# Mutational analysis of a nanobody against a DUF6894 protein

The target was the DUF6894 domain-containing protein from Rhizobium radiobacter.

Target sequence: MPRYYFHVRDAEGLSVDFEGAEFACDDQACHEARQAAKEMLAEKILRDELLDSAQFEVVRADGALVARIPLMSVMRFRIAITQRFDDRD

Starting nanobody, numbered sequentially: QVQLQESGGGLVQAGGSLRLSCAASGTTFSNLAMGWYRQAPGKERELVAGITTTGRTTYADSVKSRFTISRDNAKNTVYLQMNSLKPEDTAVYYCAAIYSEDPTPRYWGQGTQVTVSS

Here is the predicted structure of the unmutated complex.
Amino acid sequence: MPRYYFHVRDAEGLSVDFEGAEFACDDQACHEARQAAKEMLAEKILRDELLDSAQFEVVRADGALVARIPLMSVMRFRIAITQRFDDRD
Amino acid sequence: QVQLQESGGGLVQAGGSLRLSCAASGTTFSNLAMGWYRQAPGKERELVAGITTTGRTTYADSVKSRFTISRDNAKNTVYLQMNSLKPEDTAVYYCAAIYSEDPTPRYWGQGTQVTVSS
Repeated sequence: MPRYYFHVRDAEGLSVDFEGAEFACDDQACHEARQAAKEMLAEKILRDELLDSAQFEVVRADGALVARIPLMSVMRFRIAITQRFDDRD
Repeated sequence: QVQLQESGGGLVQAGGSLRLSCAASGTTFSNLAMGWYRQAPGKERELVAGITTTGRTTYADSVKSRFTISRDNAKNTVYLQMNSLKPEDTAVYYCAAIYSEDPTPRYWGQGTQVTVSS
């Protein structure tokens, strides 16, 4: 099974995946990256961290760039603003 | 293109210590993330330790409290300090480099033998 590396690029730079993991094909590796992205975003929300423009860079061990997957691309949402009502004049 | 040369391997008794060095040339070292991997006979190459361009480290569970990876950008060198060595640490140790700007290729040294006798 091919080995894939799941690097994360954000505003601070590249977080290198030194170990990687084996998957049967590129589609399975990308599915795993999307699942990992969901977990990372959930953790950031729980810690009140900024959800910036981080992305996975999925690389196959033979040197092929398989995909760039923005973490935010796994989100499904609609936006509504919280209204605060202030007593002051 | 980056070139990597490991050194510092050898024969050591269990409980002993050894320090591996990997000198990098042919590129700006501060742009390299560096790793140490090892391969024992009949086994697949496995991660031992890694260090990013900013100095963040990661370790295999089997070596975590015993080994320390470090880098000296002035000397273009990454180190692996190996303490409390065990016979199971016997392997060929490989240095690896990954460009932060383009992590697609991974570059390897020739390896250095570490043998831990009981």

All structures and binding outcomes were computational predictions, and none was measured.

## 1. E to D at position 101

Binder E101, in CDR3, grazed target R9. With D in its place, predicted affinity fell sharply. No reliable binding mode emerged, which so marginal a contact did not explain. The starting design remained the incumbent, the best design so far.

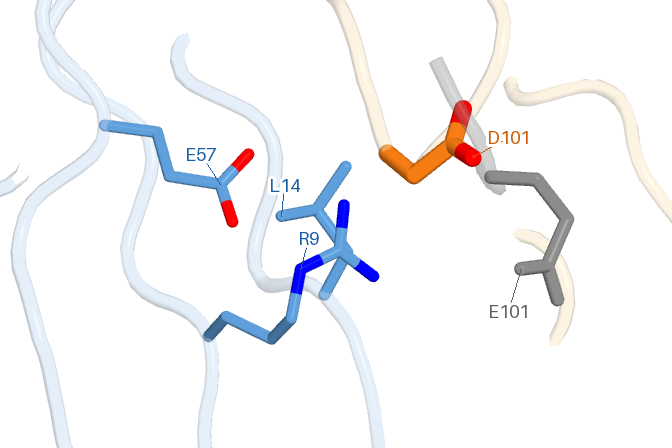
E to D at position 101, overlaid near target R9, L14 and E57, with the old side chain gray, the new orange and target residues blue. These views use one predicted model apiece and draw its polar contacts as dashes; only those that persist from model to model count as bonds in the text.

## 2. T to Q at position 52 and R to F at position 106

Binder T52 (CDR2) rested against target F18, while R106 (CDR3) hydrogen-bonded to target Y5 and the D17 and F18 backbone. Predicted affinity improved over the incumbent, and both mutations were kept. Q52 contacted target S15 and V16, hydrogen-bonding to the V16 backbone, and F106 lay against target Y5 and H7. Glutamine's reach, the aromatic packing or both may have helped.

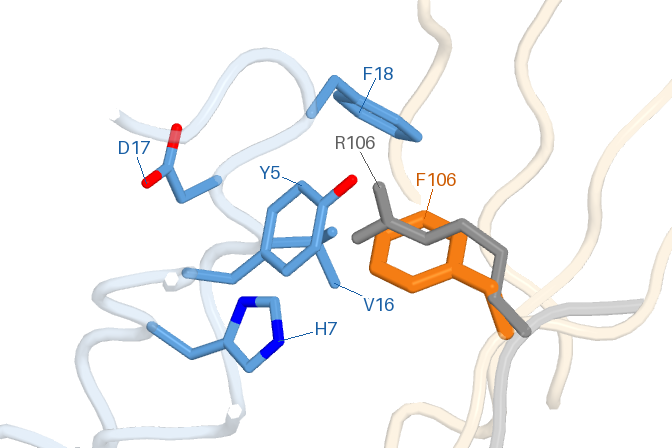
R to F at position 106, with target Y5, H7, D17 and F18.

## 3. Q to Y at position 52

Binder Q52 touched target S15 and bonded to the V16 backbone. The computed outcome of tyrosine here was strongly negative for binding. The candidate could not be placed with confidence, suggesting that a bulky ring could not replace the flexible amide.

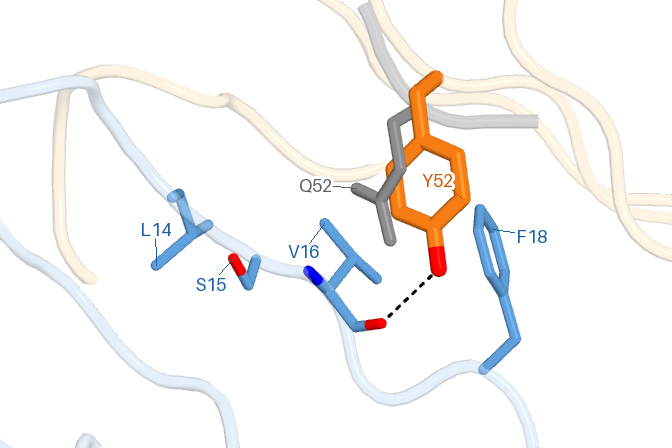
Q to Y at position 52, with target S15, V16 and F18.

## 4. G to R at position 50 and I to V at position 51

Both CDR2 residues only brushed target F18. The candidate's predicted affinity came out far behind the incumbent's. No dependable complex was modelled. Arginine may have crowded target F18, although its effect was not isolated.

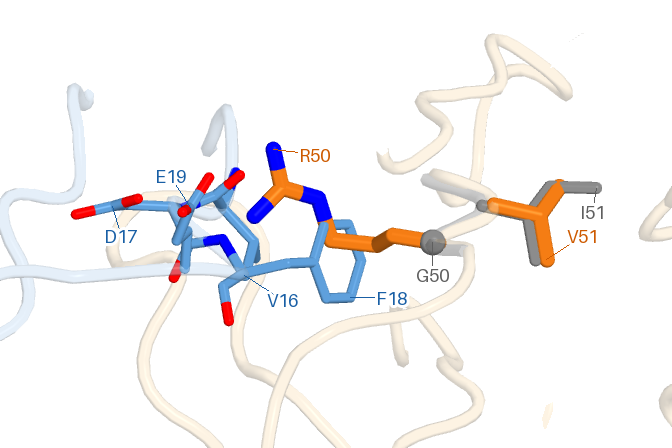
G to R at position 50 and I to V at position 51, overlaid near target F18.

## 5. F to S at position 106

Binder F106 lay against target Y5 and H7. Serine was predicted to be an affinity-reducing change. It held no steady contact, and binder E101 lost a backbone hydrogen bond to target R9. A small polar group probably could not cover the two target rings.

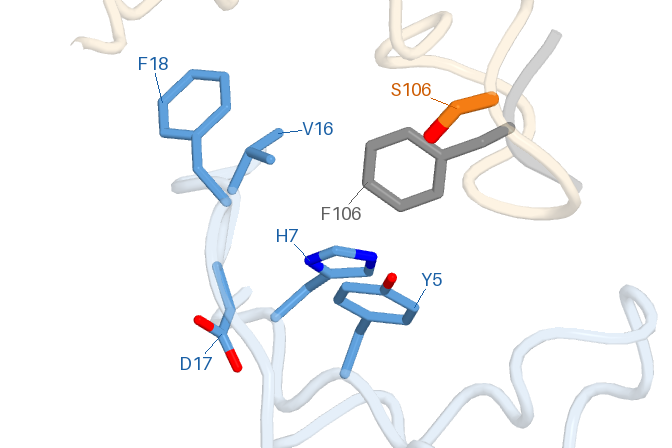
F to S at position 106, with target Y5 and H7.

## 6. S to T at position 100

Binder S100 (CDR3) made a backbone hydrogen bond to target R9. Threonine strengthened the modelled association and joined the incumbent. T100 kept that bond and reached target L14, while binder P103 gained contact with target L65. The added methyl group likely suited the nonpolar side chain of target L14.

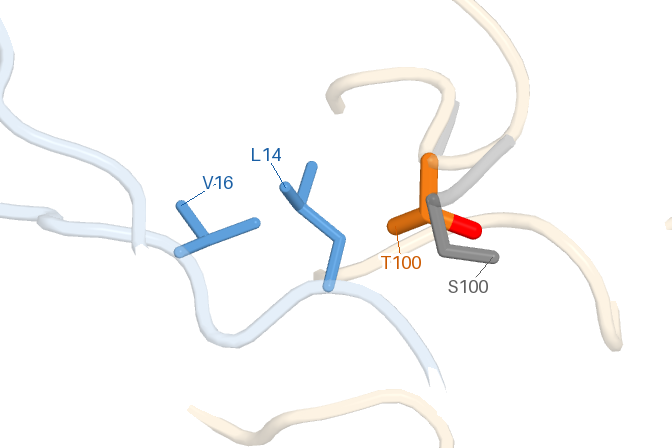
S to T at position 100, with target L14 and V16.

## 7. P to R at position 103 and F to Y at position 106

In the incumbent's CDR3, P103 touched target L65, and F106 now met target Y5, V16 and F18. With both mutations, expected affinity dropped steeply. R103 had no stable partner, and Y106 only skimmed the target. Either more polar side chain may have disrupted nonpolar packing.

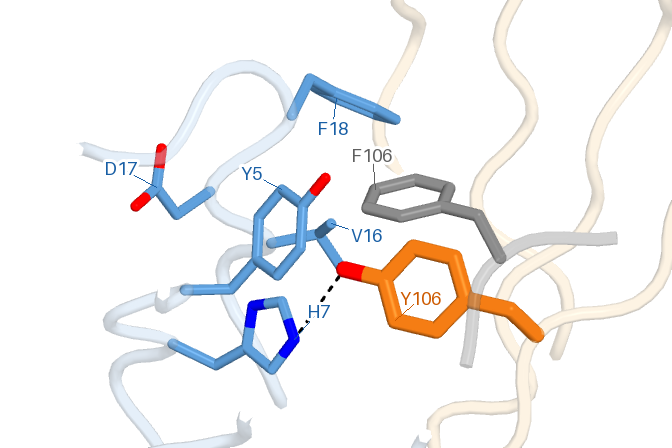
F to Y at position 106, with target Y5, H7, V16 and F18.

## 8. M to G at position 34 and G to A at position 50

Binder M34 (CDR1) and G50 had marginal contact with target F18. Predicted affinity showed a large decline from the incumbent. This came even though binder A50 and Y37 gained packing against target F18. Removing the usually buried methionine may have destabilized the nanobody, or alanine may have fitted too tightly.

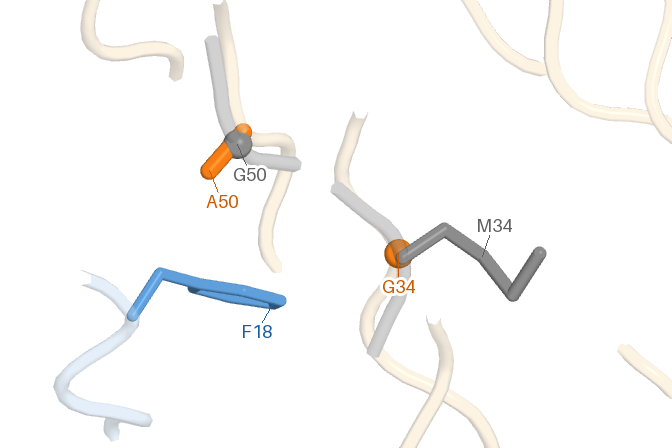
M to G at position 34 and G to A at position 50, with target F18.

## 9. I to L at position 98 and P to T at position 103

Binder I98 (CDR3) contacted target V16, and P103 contacted target L65. The computed result was heavily unfavorable for binding. Both contacts survived and L98 also reached target H7, so contacts did not explain the loss. Removing proline might have loosened the loop.

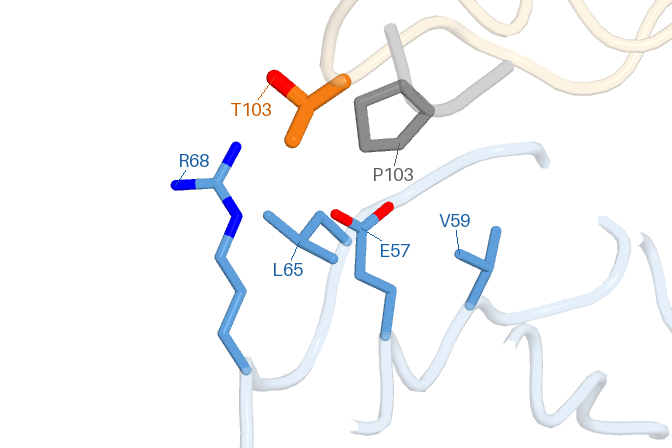
P to T at position 103, with target V59 and L65.

## 10. Q to H at position 52 and Y to W at position 99

Binder Q52 lay against target S15, V16 and F18, while Y99 (CDR3) grazed target L14. Modelled affinity came out behind the incumbent's. H52 preserved glutamine's contacts, including the hydrogen bond, and W99 made no lasting contact. These small differences left the cause unclear.

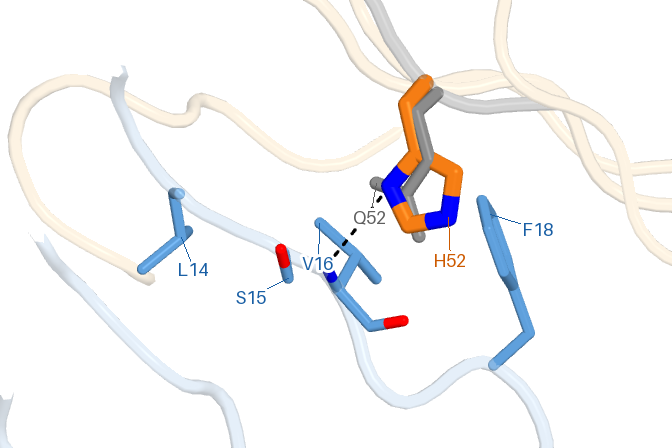
Q to H at position 52, with target S15, V16 and F18.

## 11. I to Y at position 98 and T to G at position 104

Binder I98 touched target V16, and T104 (CDR3) brushed target V59 and G63. The pair was predicted to enhance affinity and was carried forward. Y98 hydrogen-bonded to target H7 and lay across H7, L14 and V16, while G104 stayed peripheral. Binder E44 also no longer sat near the like-charged target E22. Tyrosine plausibly suited this partly polar patch, although glycine may have contributed.

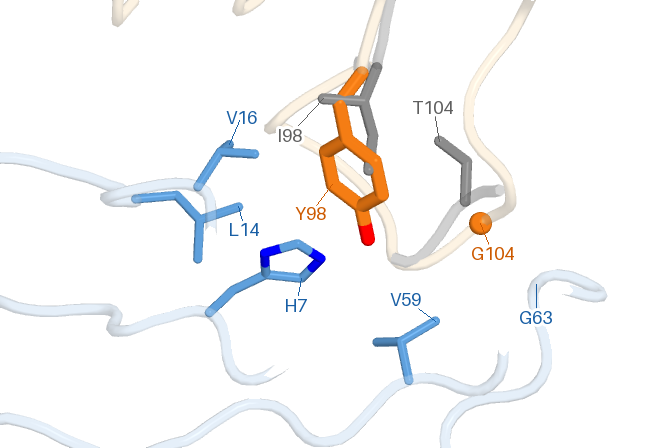
I to Y at position 98 and T to G at position 104, with target H7, L14, V16, V59 and G63.

## 12. Y to E at position 98

Binder Y98 engaged target H7, L14 and V16. When the binder carried glutamate there, predicted affinity plunged. No credible binding mode remained, probably because a charged group had replaced a ring beside two nonpolar residues.

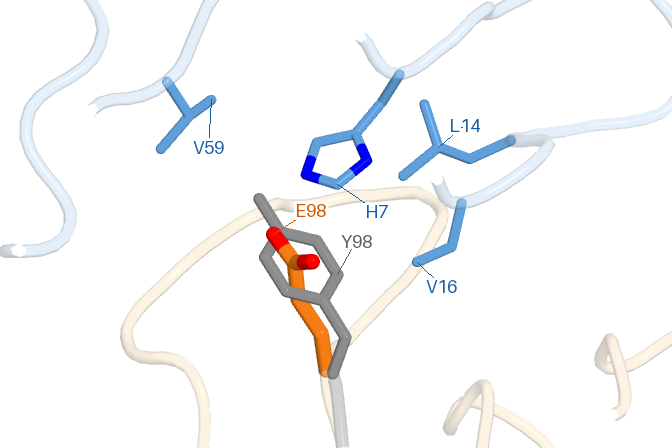
Y to E at position 98, overlaid near target H7, L14 and V16.

## 13. I to M at position 51 and G to N at position 104

Binder I51 lightly touched target F18, as G104 did target V59 and G63. Computed affinity declined greatly from the incumbent's. The contacts were unchanged and offered no explanation.

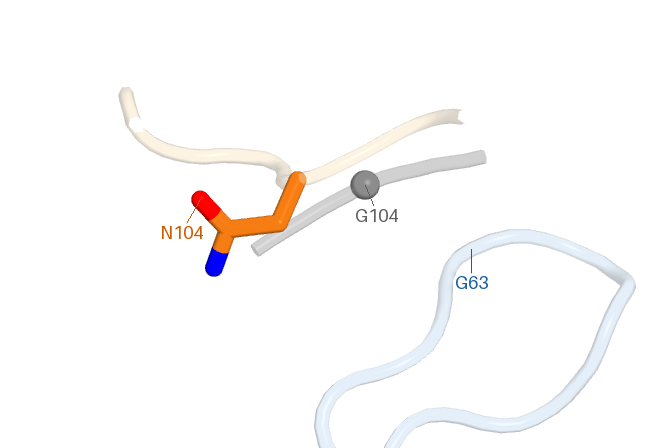
G to N at position 104, with target G63.

## 14. P to K at positions 103 and 105

Binder P103 and P105 rested on target L65 and G63, respectively. The computed outcome was negative for binding. K103 lost steady contact, and K105 scarcely reached target G63. Flexible, charged lysines probably fitted this surface less well than compact prolines.

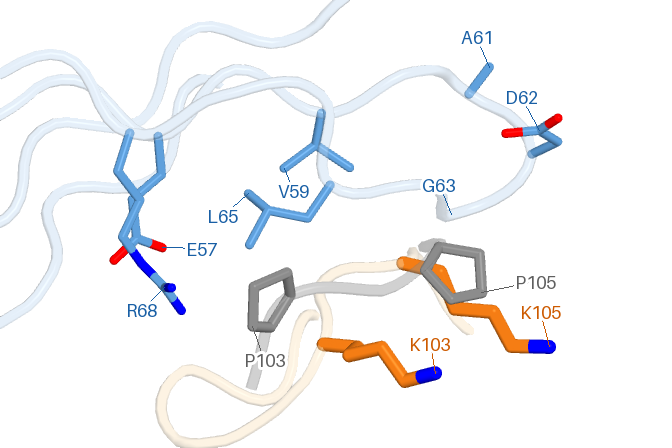
P to K at positions 103 and 105, with target G63 and L65.

## 15. I to F at position 51 and T to W at position 100

Binder I51 grazed target F18, while T100 bonded to target R9 and touched target L14. The candidate trailed the incumbent in predicted affinity. W100 retained both interactions and added target G13, and F51 remained marginal. The contacts did not account for the decline, though either larger residue could have strained the binder.

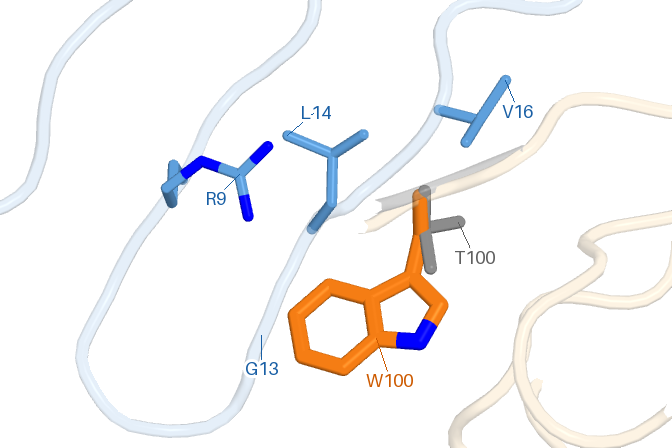
T to W at position 100, with target R9, G13 and L14.

## 16. Q to E at position 52 and P to T at position 103

Binder Q52 contacted target S15, V16 and F18, and P103 met target L65. Together, the mutations were predicted to reduce affinity severely. The binder shifted, placing E52 against target Q83 and T103 near target R84. Glutamate cannot donate a side-chain hydrogen bond as glutamine does, which may have released the target's V16 backbone, but losing proline could also have mattered.

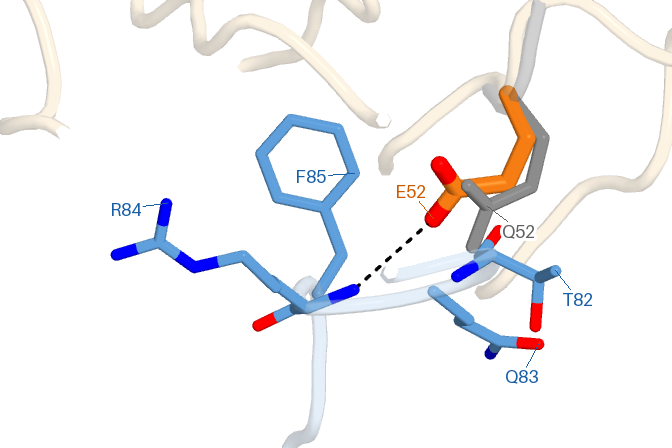
Q to E at position 52, with the earlier binder overlaid on the new pose near target Q83 and R84.

## 17. G to L at position 50 and P to I at position 103

Binder G50 skimmed target F18, and P103 lay on target L65. Relative to the incumbent, the mutations greatly weakened the modelled association. The binder's placement became uncertain, perhaps through crowding at position 50 or an altered CDR3 shape.

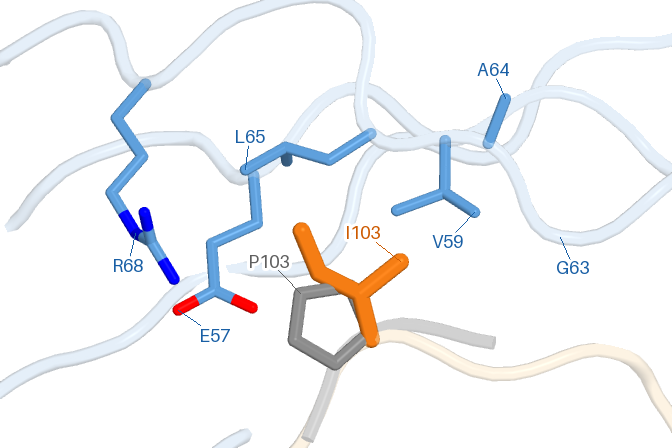
P to I at position 103, overlaid near target V59 and L65.

## 18. G to S at position 50 and Y to W at position 98

Binder G50 brushed target F18, while Y98 bonded to target H7 and covered target L14 and V16. With both replaced, expected affinity fell sharply. No trustworthy complex emerged. Tryptophan's bulk and missing hydroxyl may have been responsible, as may the added side chain at position 50.

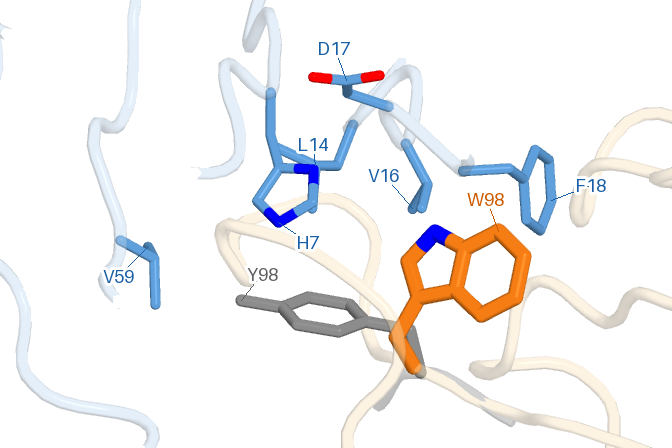
Y to W at position 98, overlaid near target H7, L14 and V16.

## The final design and what the predictions favored

Candidate 11 was the best overall, with a confidently modelled interface and predicted binding far better than the starting design's. It carried T to Q at position 52, I to Y at position 98, S to T at position 100, T to G at position 104 and R to F at position 106.

Final sequence: QVQLQESGGGLVQAGGSLRLSCAASGTTFSNLAMGWYRQAPGKERELVAGIQTTGRTTYADSVKSRFTISRDNAKNTVYLQMNSLKPEDTAVYYCAAYYTEDPGPFYWGQGTQVTVSS

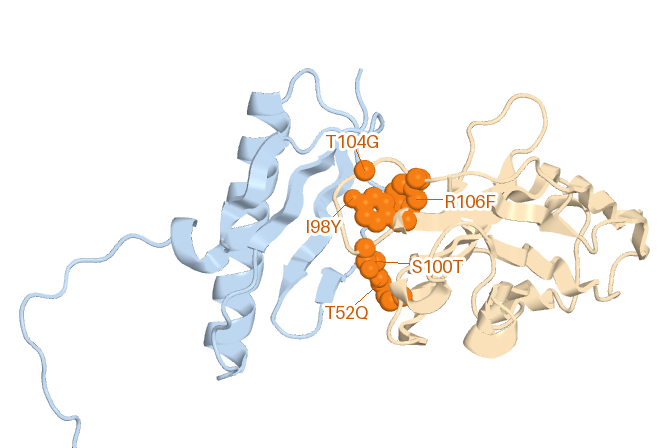
The final complex, with the target pale blue, the binder pale orange and side chains differing from the start as orange spheres.

The predictions favored aromatic CDR3 residues over the target patch of Y5, H7, L14, V16 and F18: tyrosine at binder position 98, bonding to target H7, and phenylalanine at 106. They also favored threonine at 100 beside target R9 and L14, and glutamine at 52 bonding to the target's V16 backbone. Binder A33, Y37 and L47 surrounded target F18, binder R56 bonded to target S15, and prolines 103 and 105 met target L65 and G63.

The predictions disfavored glutamate at binder position 98, serine at 106, tyrosine at 52 and aspartate at 101. Every candidate replacing binder G50, I51 or P103 also lost ground, which supported keeping them, although none was mutated alone. Extra contacts did not by themselves ensure better predicted binding.